Mutations in a minibinder against a Paucidesulfovibrio sensor protein

The site on this ligand-binding sensor domain-containing protein from Paucidesulfovibrio posed a mixed chemical problem: a binder had to cover nonpolar side chains while accommodating many carboxylates, which are costly to remove from water. All structures and binding outcomes described here were computed, not measured.

Target sequence: MKITDLASTETWEGLEKELHEKFGLNASVADEQGVRITSYANWGNELCPRVKGDPKGLSAICAVAGKHFTQYCTSEQSPLVDECDACLTKIAVPVLKDGQYLGCAGGCGVLMEGEEVETFMVAKSLDMDEKEVQRLAETVPVISREKADEIVTYLWKRLQELGADVPQA

Starting binder, 87 residues: FTSLKDLQIRRAERMIFFVQEIIEEAERDGPPGWEERNARLRAIIARFEALKARIEGKSDEEMEGPEGKRAVAEFKEIIQDLKKILN

Predicted structure:
Amino acid sequence: MKITDLASTETWEGLEKELHEKFGLNASVADEQGVRITSYANWGNELCPRVKGDPKGLSAICAVAGKHFTQYCTSEQSPLVDECDACLTKIAVPVLKDGQYLGCAGGCGVLMEGEEVETFMVAKSLDMDEKEVQRLAETVPVISREKADEIVTYLWKRLQELGADVPQA
Amino acid sequence: FTSLKDLQIRRAERMIFFVQEIIEEAERDGPPGWEERNARLRAIIARFEALKARIEGKSDEEMEGPEGKRAVAEFKEIIQDLKKILN
């Protein structure tokens, strides 16, 4: 069974749009190999498009986070709230059906309250002025730990509505 | 949620890797003075490694208190010294 057998690509794109509009995430849905199944892109901040749009930023930061999250979700089959190398929060919830891991849904591009974006390493990696990276970082939405829990809960609810298996409440 | 302990360890590891990449690039085709700069950068790596080891020796509960705050402050101090070398 594939993640696209559970719901259409259009339905998954709709979920990504919900997550972006409701929570400000750079939302994504990926298959069991960590490959995005959708082409939706709506940025919640001005920093992430600069990072991901530069091959060095994409390979050093965004792809590294993607691999880490895919490996965790595949092996543990449980949600992960963690950070990318720029110290922005990423959230992923596994998509499960009949004991099978189909992929993950979630998003990134927000900042946990009390944390700071790693602007120095980002600036050096992209050959950018650190003051410019700091200005872009100010556009990153801040979320509480409680909000991150709310996002995970929302994802479980929406996944259950799409026919995925979810933990008993 | 990843613990504060695990986050701080991973942040130190990222900085070690980041600095090692700079060292290796300079060894391939660095400007004059790269040997002295690399020696200073290796000292920075040693400081991050010592910080990582200290954090590894603490419990999650200890890292939620004053020890965790000290670790964050030291991490930032090492970053400032790194900036002086790389400026």

Each mutant was built on, and compared with, the best binder so far, called the working design.

Mutant 1 combined T2V and L4R. Binder Thr2 had hydrogen-bonded to target Asp82, and Leu4 had grazed target Glu115. The mutant was predicted to bind better and became the working design. Val2 rested against Asp82, while Arg4 formed a salt bridge with Glu115. Charge pairing may have helped, although the mutations were not separated.

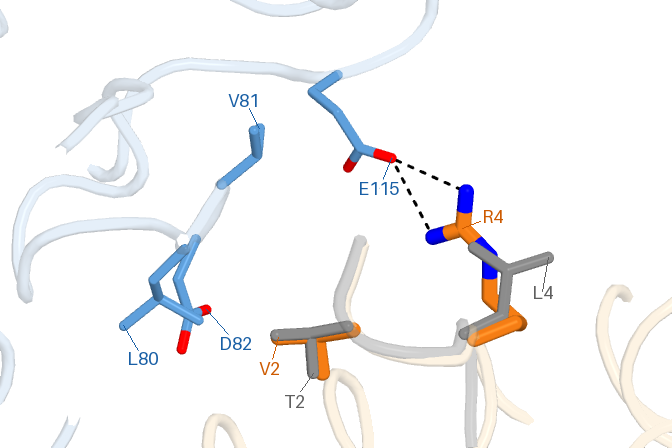
T2V and L4R beside target Val81, Asp82 and Glu115, with old side chains gray, new ones orange and target residues blue. Here and below, any dashes link polar atoms that lie close in one sampled model; the text counts only contacts that most of the models share.

Mutant 2 carried L7P, F18Y, L82F and K83N. Binder Leu7 had contacted target Glu83, and Phe18 target Met121 and Lys124. Leu82 and Lys83 had lain against target Phe120, with Lys83 also pairing with target Glu130. The modelled interaction became much weaker. The binder sat differently, with Pro7 against target His68 and Asn83 without a steady partner, though Tyr18 and Phe82 touched Phe120. Proline may have distorted the first helix.

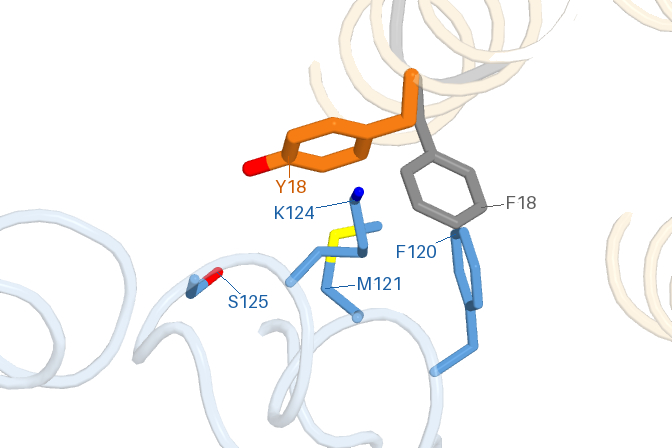
F18Y in an overlay with target Phe120, Met121, Lys124 and Ser125.

Mutant 3 introduced F1W, R10Y, R11N and F18V. Binder Phe1 had nestled against target Val81, Arg145, Ala148 and Asp149, and Phe18 against target Met121 and Lys124. Arg10 had paired with target Asp82, and Arg11 with target Glu83 and Glu115. Predicted binding was far worse. No reliable placement emerged, plausibly because the acidic patch had lost positive partners.

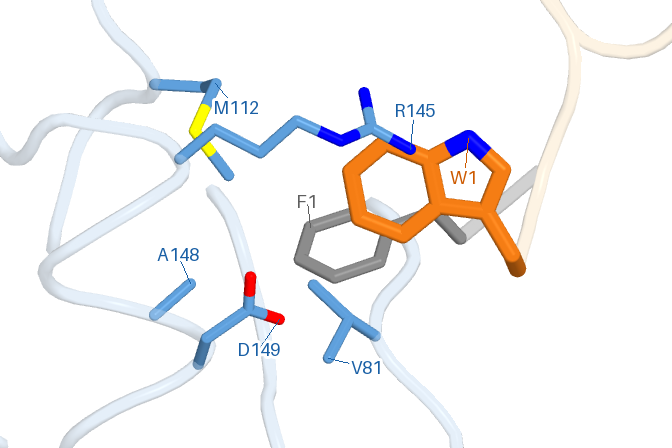
F1W in an overlay with target Val81, Met112, Arg145, Ala148 and Asp149.

Mutant 4 made D6V and I22Y, at binder positions without steady target contacts. It was expected to be a stronger binder and was carried forward. Val6 still touched nothing on the target and Tyr22 only brushed target Lys124, so the contacts did not explain the gain.

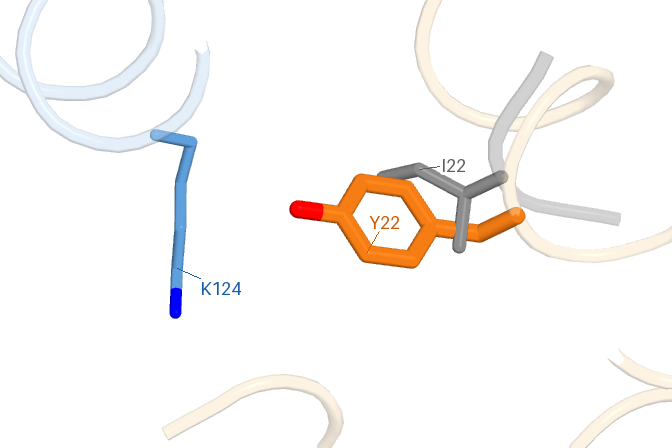
I22Y near target Lys124.

Mutant 5 paired V72K with K76R. Binder Val72 had lacked a partner, whereas Lys76 had formed a salt bridge with target Glu116. The modelled interaction weakened. Lys72 paired with target Glu83 and Glu115, and Arg76 with Glu115 and the Glu116 backbone. However, the binder shifted, losing links from its Arg10, Arg14 and Asn87 to target His68, Glu83 and Lys124, respectively. The new pairs apparently did not repay that loss.

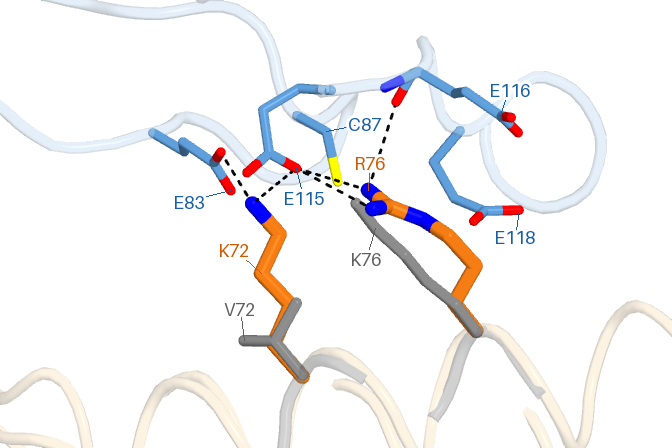
V72K and K76R in an overlay with target Glu83, Glu115 and Glu116.

Mutant 6 combined L7R, G30R, V72K and K84P. Of the original binder residues, only Leu7 had a steady contact, with target Glu83. This mutant was predicted to bind better and became the working design. Arg7 still lay against Glu83 and added salt bridges to it and target Glu115, while Lys72 hydrogen-bonded to the target Gly114 backbone. Arg30 and Pro84 made no lasting contact. Arginine's long stem and charged tip seemed well suited to position 7, though no mutation could be credited alone.

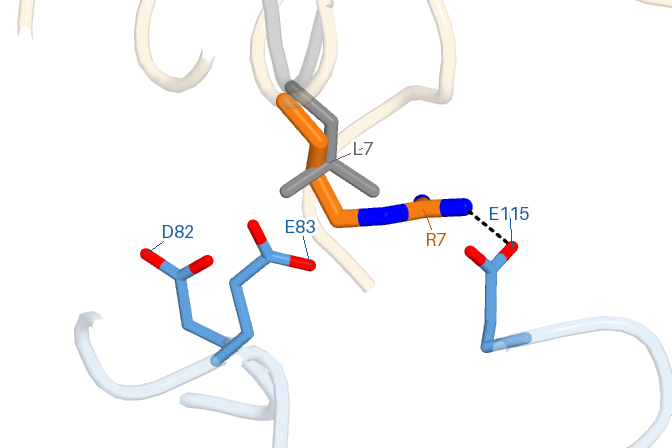
L7R beside target Asp82, Glu83 and Glu115.

Mutant 7 exchanged basic residues through R70K and K76R. Binder Arg70 had no steady partner, and Lys76 had paired with target Glu116. Predicted binding was essentially unchanged, so the working design stayed. Arg76 kept the salt bridge, suggesting that either base could serve in this background.

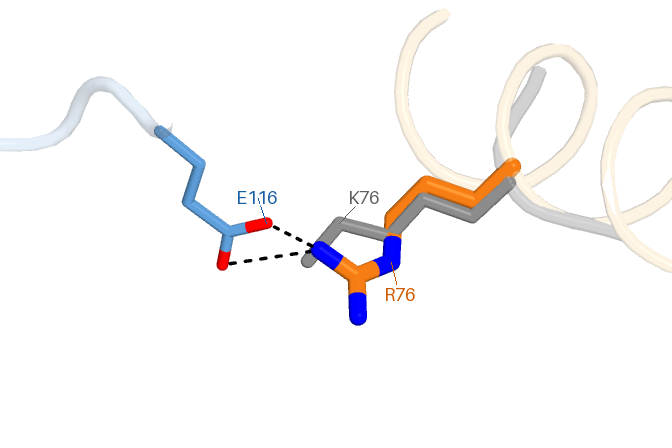
K76R beside target Glu116.

Mutant 8 carried S3P and E61A, replacing binder residues that had not engaged the target. The modelled interaction stayed about the same, and neither mutation was kept. The new residues were also unengaged. Binder Arg4 lost its bridge to target Glu115, which was perhaps dispensable by this stage.

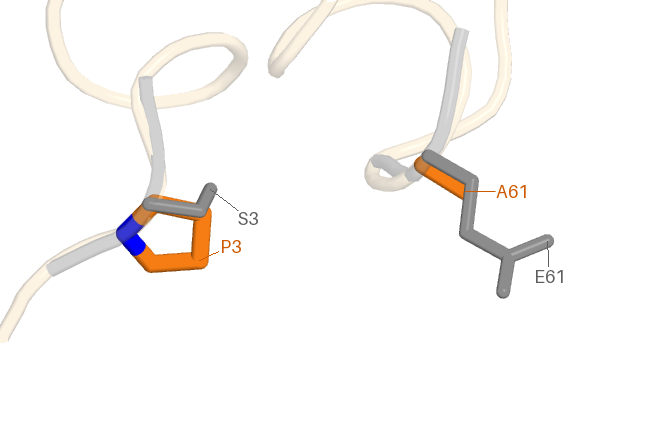
S3P and E61A, with no target residue close enough to draw.

Mutant 9 introduced F1S and I79V. Binder Phe1 had contacted target Val81, Met112, Arg145, Ala148 and Asp149, and Ile79 had touched target Phe120. It was expected to bind about as well and was not adopted. Ser1 hydrogen-bonded to Arg145, and Val79 still reached Phe120. Despite its broad contact, the terminal ring appeared replaceable.

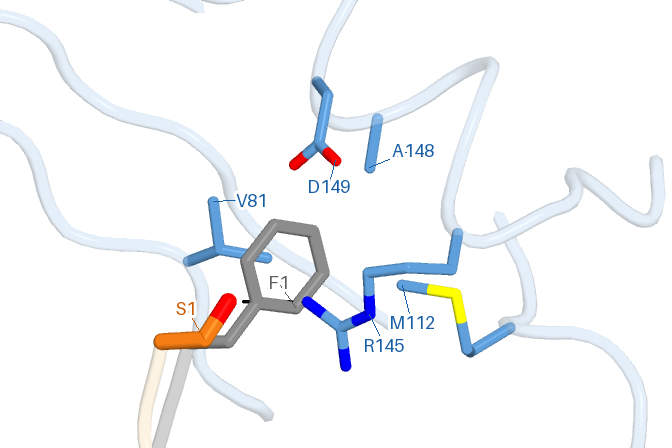
F1S near target Val81, Met112, Arg145, Ala148 and Asp149.

Mutant 10 reversed charges with R7E and K72E. Binder Arg7 had paired with target Glu83 and Glu115, and Lys72 had bonded to the target Gly114 backbone. A weaker binder was predicted. Glu72 lost contact, and Glu7 sat near the same target carboxylates, probably repelling them.

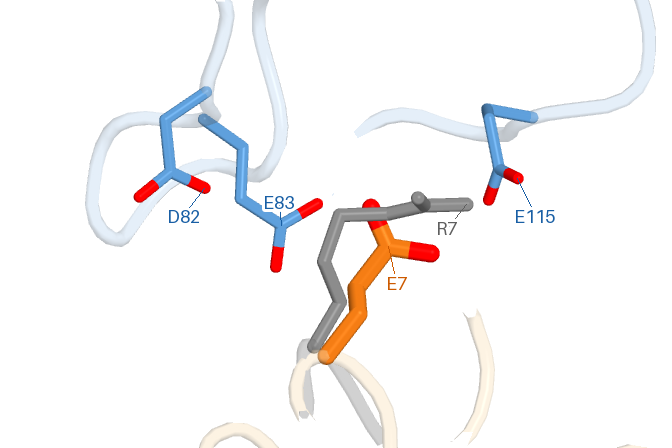
R7E beside target Asp82, Glu83 and Glu115.

Mutant 11 combined R7M and R14E. Binder Arg7 had bridged target Glu83 and Glu115. Arg14 had paired with target Glu83 and Asp85, bonded to the Asp85 backbone and leaned on target Met121. The modelled interaction weakened sharply. The binder could not be placed with confidence, consistent with removing positive charge and presenting an acid to an acidic surface.

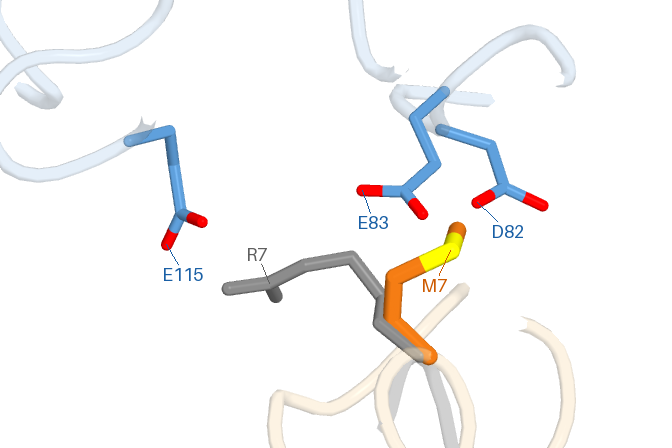
R7M in an overlay with target Asp82, Glu83 and Glu115.

Mutant 12 carried R14M, Y22A, K83E and N87K. Binder Arg14 had engaged target Glu83, Asp85 and Met121, and Lys83 target Phe120 and Glu130. Tyr22 and Asn87 had skimmed target Lys124. It was predicted to bind far worse. In a different pose, Met14 retained only Met121, Glu83 of the binder approached target Glu118, and Ala22 and Lys87 were unengaged. Lost charge pairing was a likely cause.

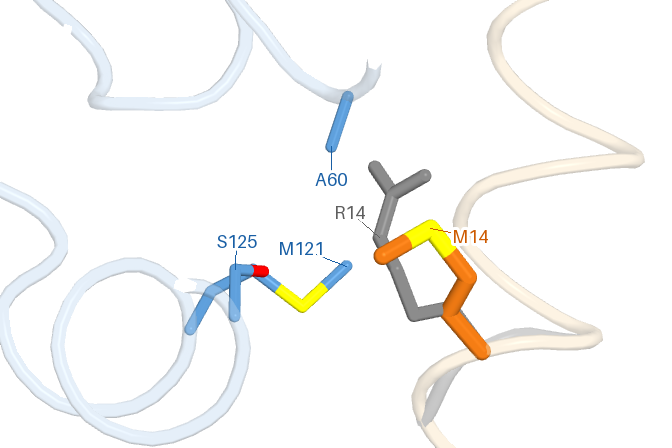
R14M in an overlay with target Ala60, Met121 and Ser125.

Mutant 13 made R10Q and K83E. Binder Arg10 had bonded to target His68 and Asp82, while Lys83 had contacted target Phe120 and Glu130. A much weaker binder was expected. Gln10 had no steady partner, and the new glutamate faced Glu130, presumably turning attraction into repulsion. Binder Arg4 and Arg7 also lost salt bridges.

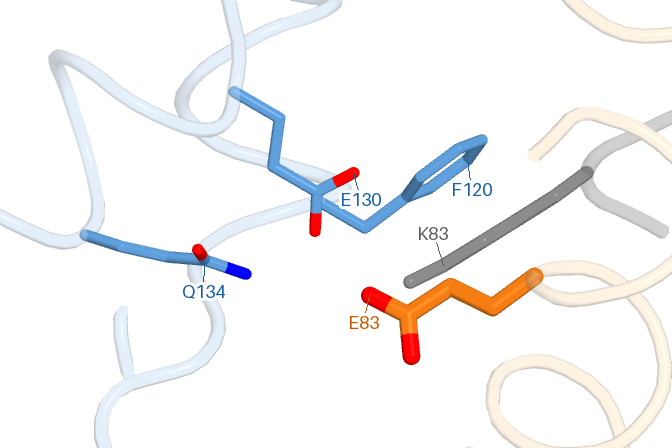
K83E beside target Phe120, Glu130 and Gln134.

Mutant 14 paired R7S with K83R. Binder Arg7 had bridged target Glu83 and Glu115, and Lys83 had contacted target Phe120 and Glu130. Predicted binding worsened. Arg83 preserved the lysine's contacts, but Ser7 scarcely reached target Glu83, making position 7 the likelier source of the loss.

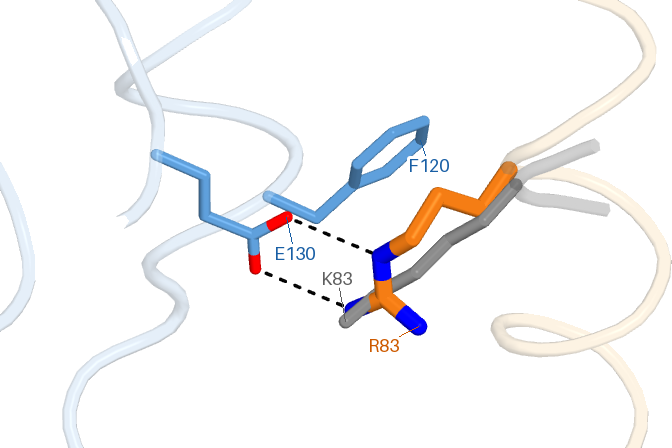
K83R beside target Phe120 and Glu130.

Mutant 15 introduced V2M and R14L. Binder Val2 had touched target Asp82 and shared a backbone hydrogen bond with target Val81, while Arg14 had engaged target Glu83, Asp85 and Met121. The modelled interaction became far weaker. The binder adopted another pose, with Met2 against target Val64, Lys67 and His68, and Leu14 touching only Met121. As with methionine at position 14, nonpolar contact seemed a poor substitute for salt bridges.

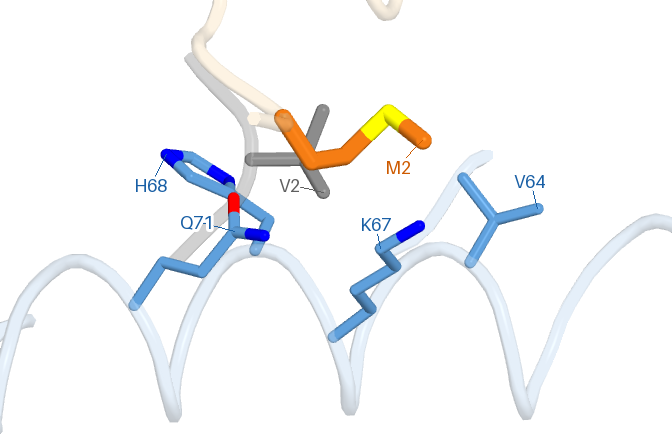
V2M in an overlay with target Val64, Lys67, His68 and Gln71.

Mutant 16 combined R7A and R11H. Both binder arginines had paired with target Glu83 and Glu115, and Arg11 had also rested on target Cys87. The mutant was predicted to bind worse. Ala7 only grazed Glu83, while His11 kept Cys87 and hydrogen-bonded to target Glu118. A short, mostly neutral histidine probably could not replace the lost charge, even though binder Lys72 now paired with Glu115.

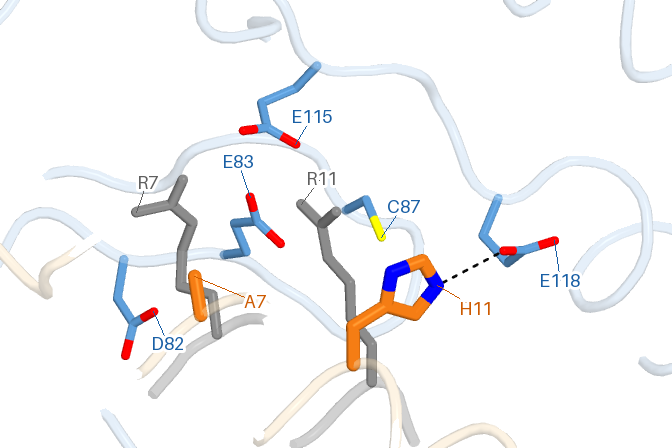
R7A and R11H near target Glu83, Cys87, Glu115 and Glu118.

Mutant 17 carried R7F and K76M. Binder Arg7 had paired with target Glu83 and Glu115, and Lys76 with target Glu116. It was expected to be a much weaker binder. Phe7 lay against Glu83 and Met76 barely reached Glu116, probably leaving these carboxylates partly covered without a countercharge.

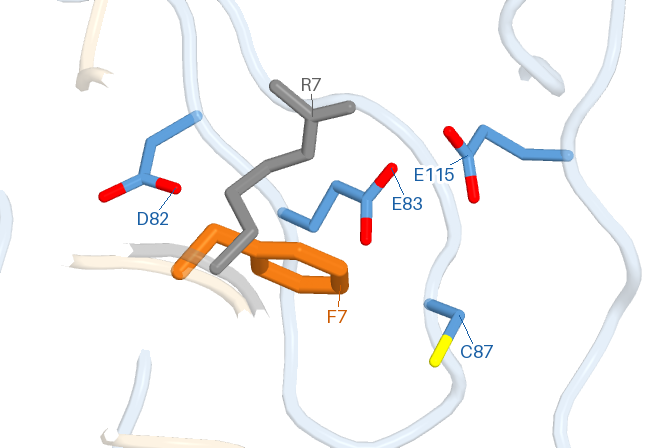
R7F beside target Asp82, Glu83, Cys87 and Glu115.

Mutant 6 was the best design overall, carrying T2V, L4R, D6V, L7R, I22Y, G30R, V72K and K84P. Its interface was modelled with confidence, and it was predicted to bind far better than the starting binder.

Final sequence: FVSRKVRQIRRAERMIFFVQEYIEEAERDRPPGWEERNARLRAIIARFEALKARIEGKSDEEMEGPEGKRAKAEFKEIIQDLKPILN

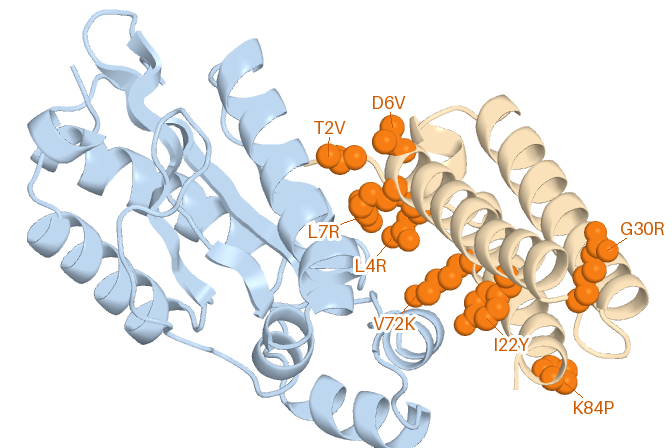
The final complex, with the target pale blue, the binder pale orange and side chains that differ from the start as orange spheres.

The predictions favored long, positively charged side chains along the binder's first helix, with arginines at 7, 10, 11 and 14 facing target Asp82, Glu83, Asp85 and Glu115. On the fourth helix, they favored a base at 76 for target Glu116 and at 83 for target Glu130, with lysine or arginine making similar contacts. Nonpolar contact came from binder Phe18 against target Met121 and Lys124, and from Ile79, Leu82 and Leu86 around target Phe120. Binder positions 1, 3, 61 and 70 appeared more tolerant. Although mutations were always tested in combination, the predictions argued against acids facing the target's carboxylates, neutral replacements for the central arginines, and added charge pairs that displaced established ones.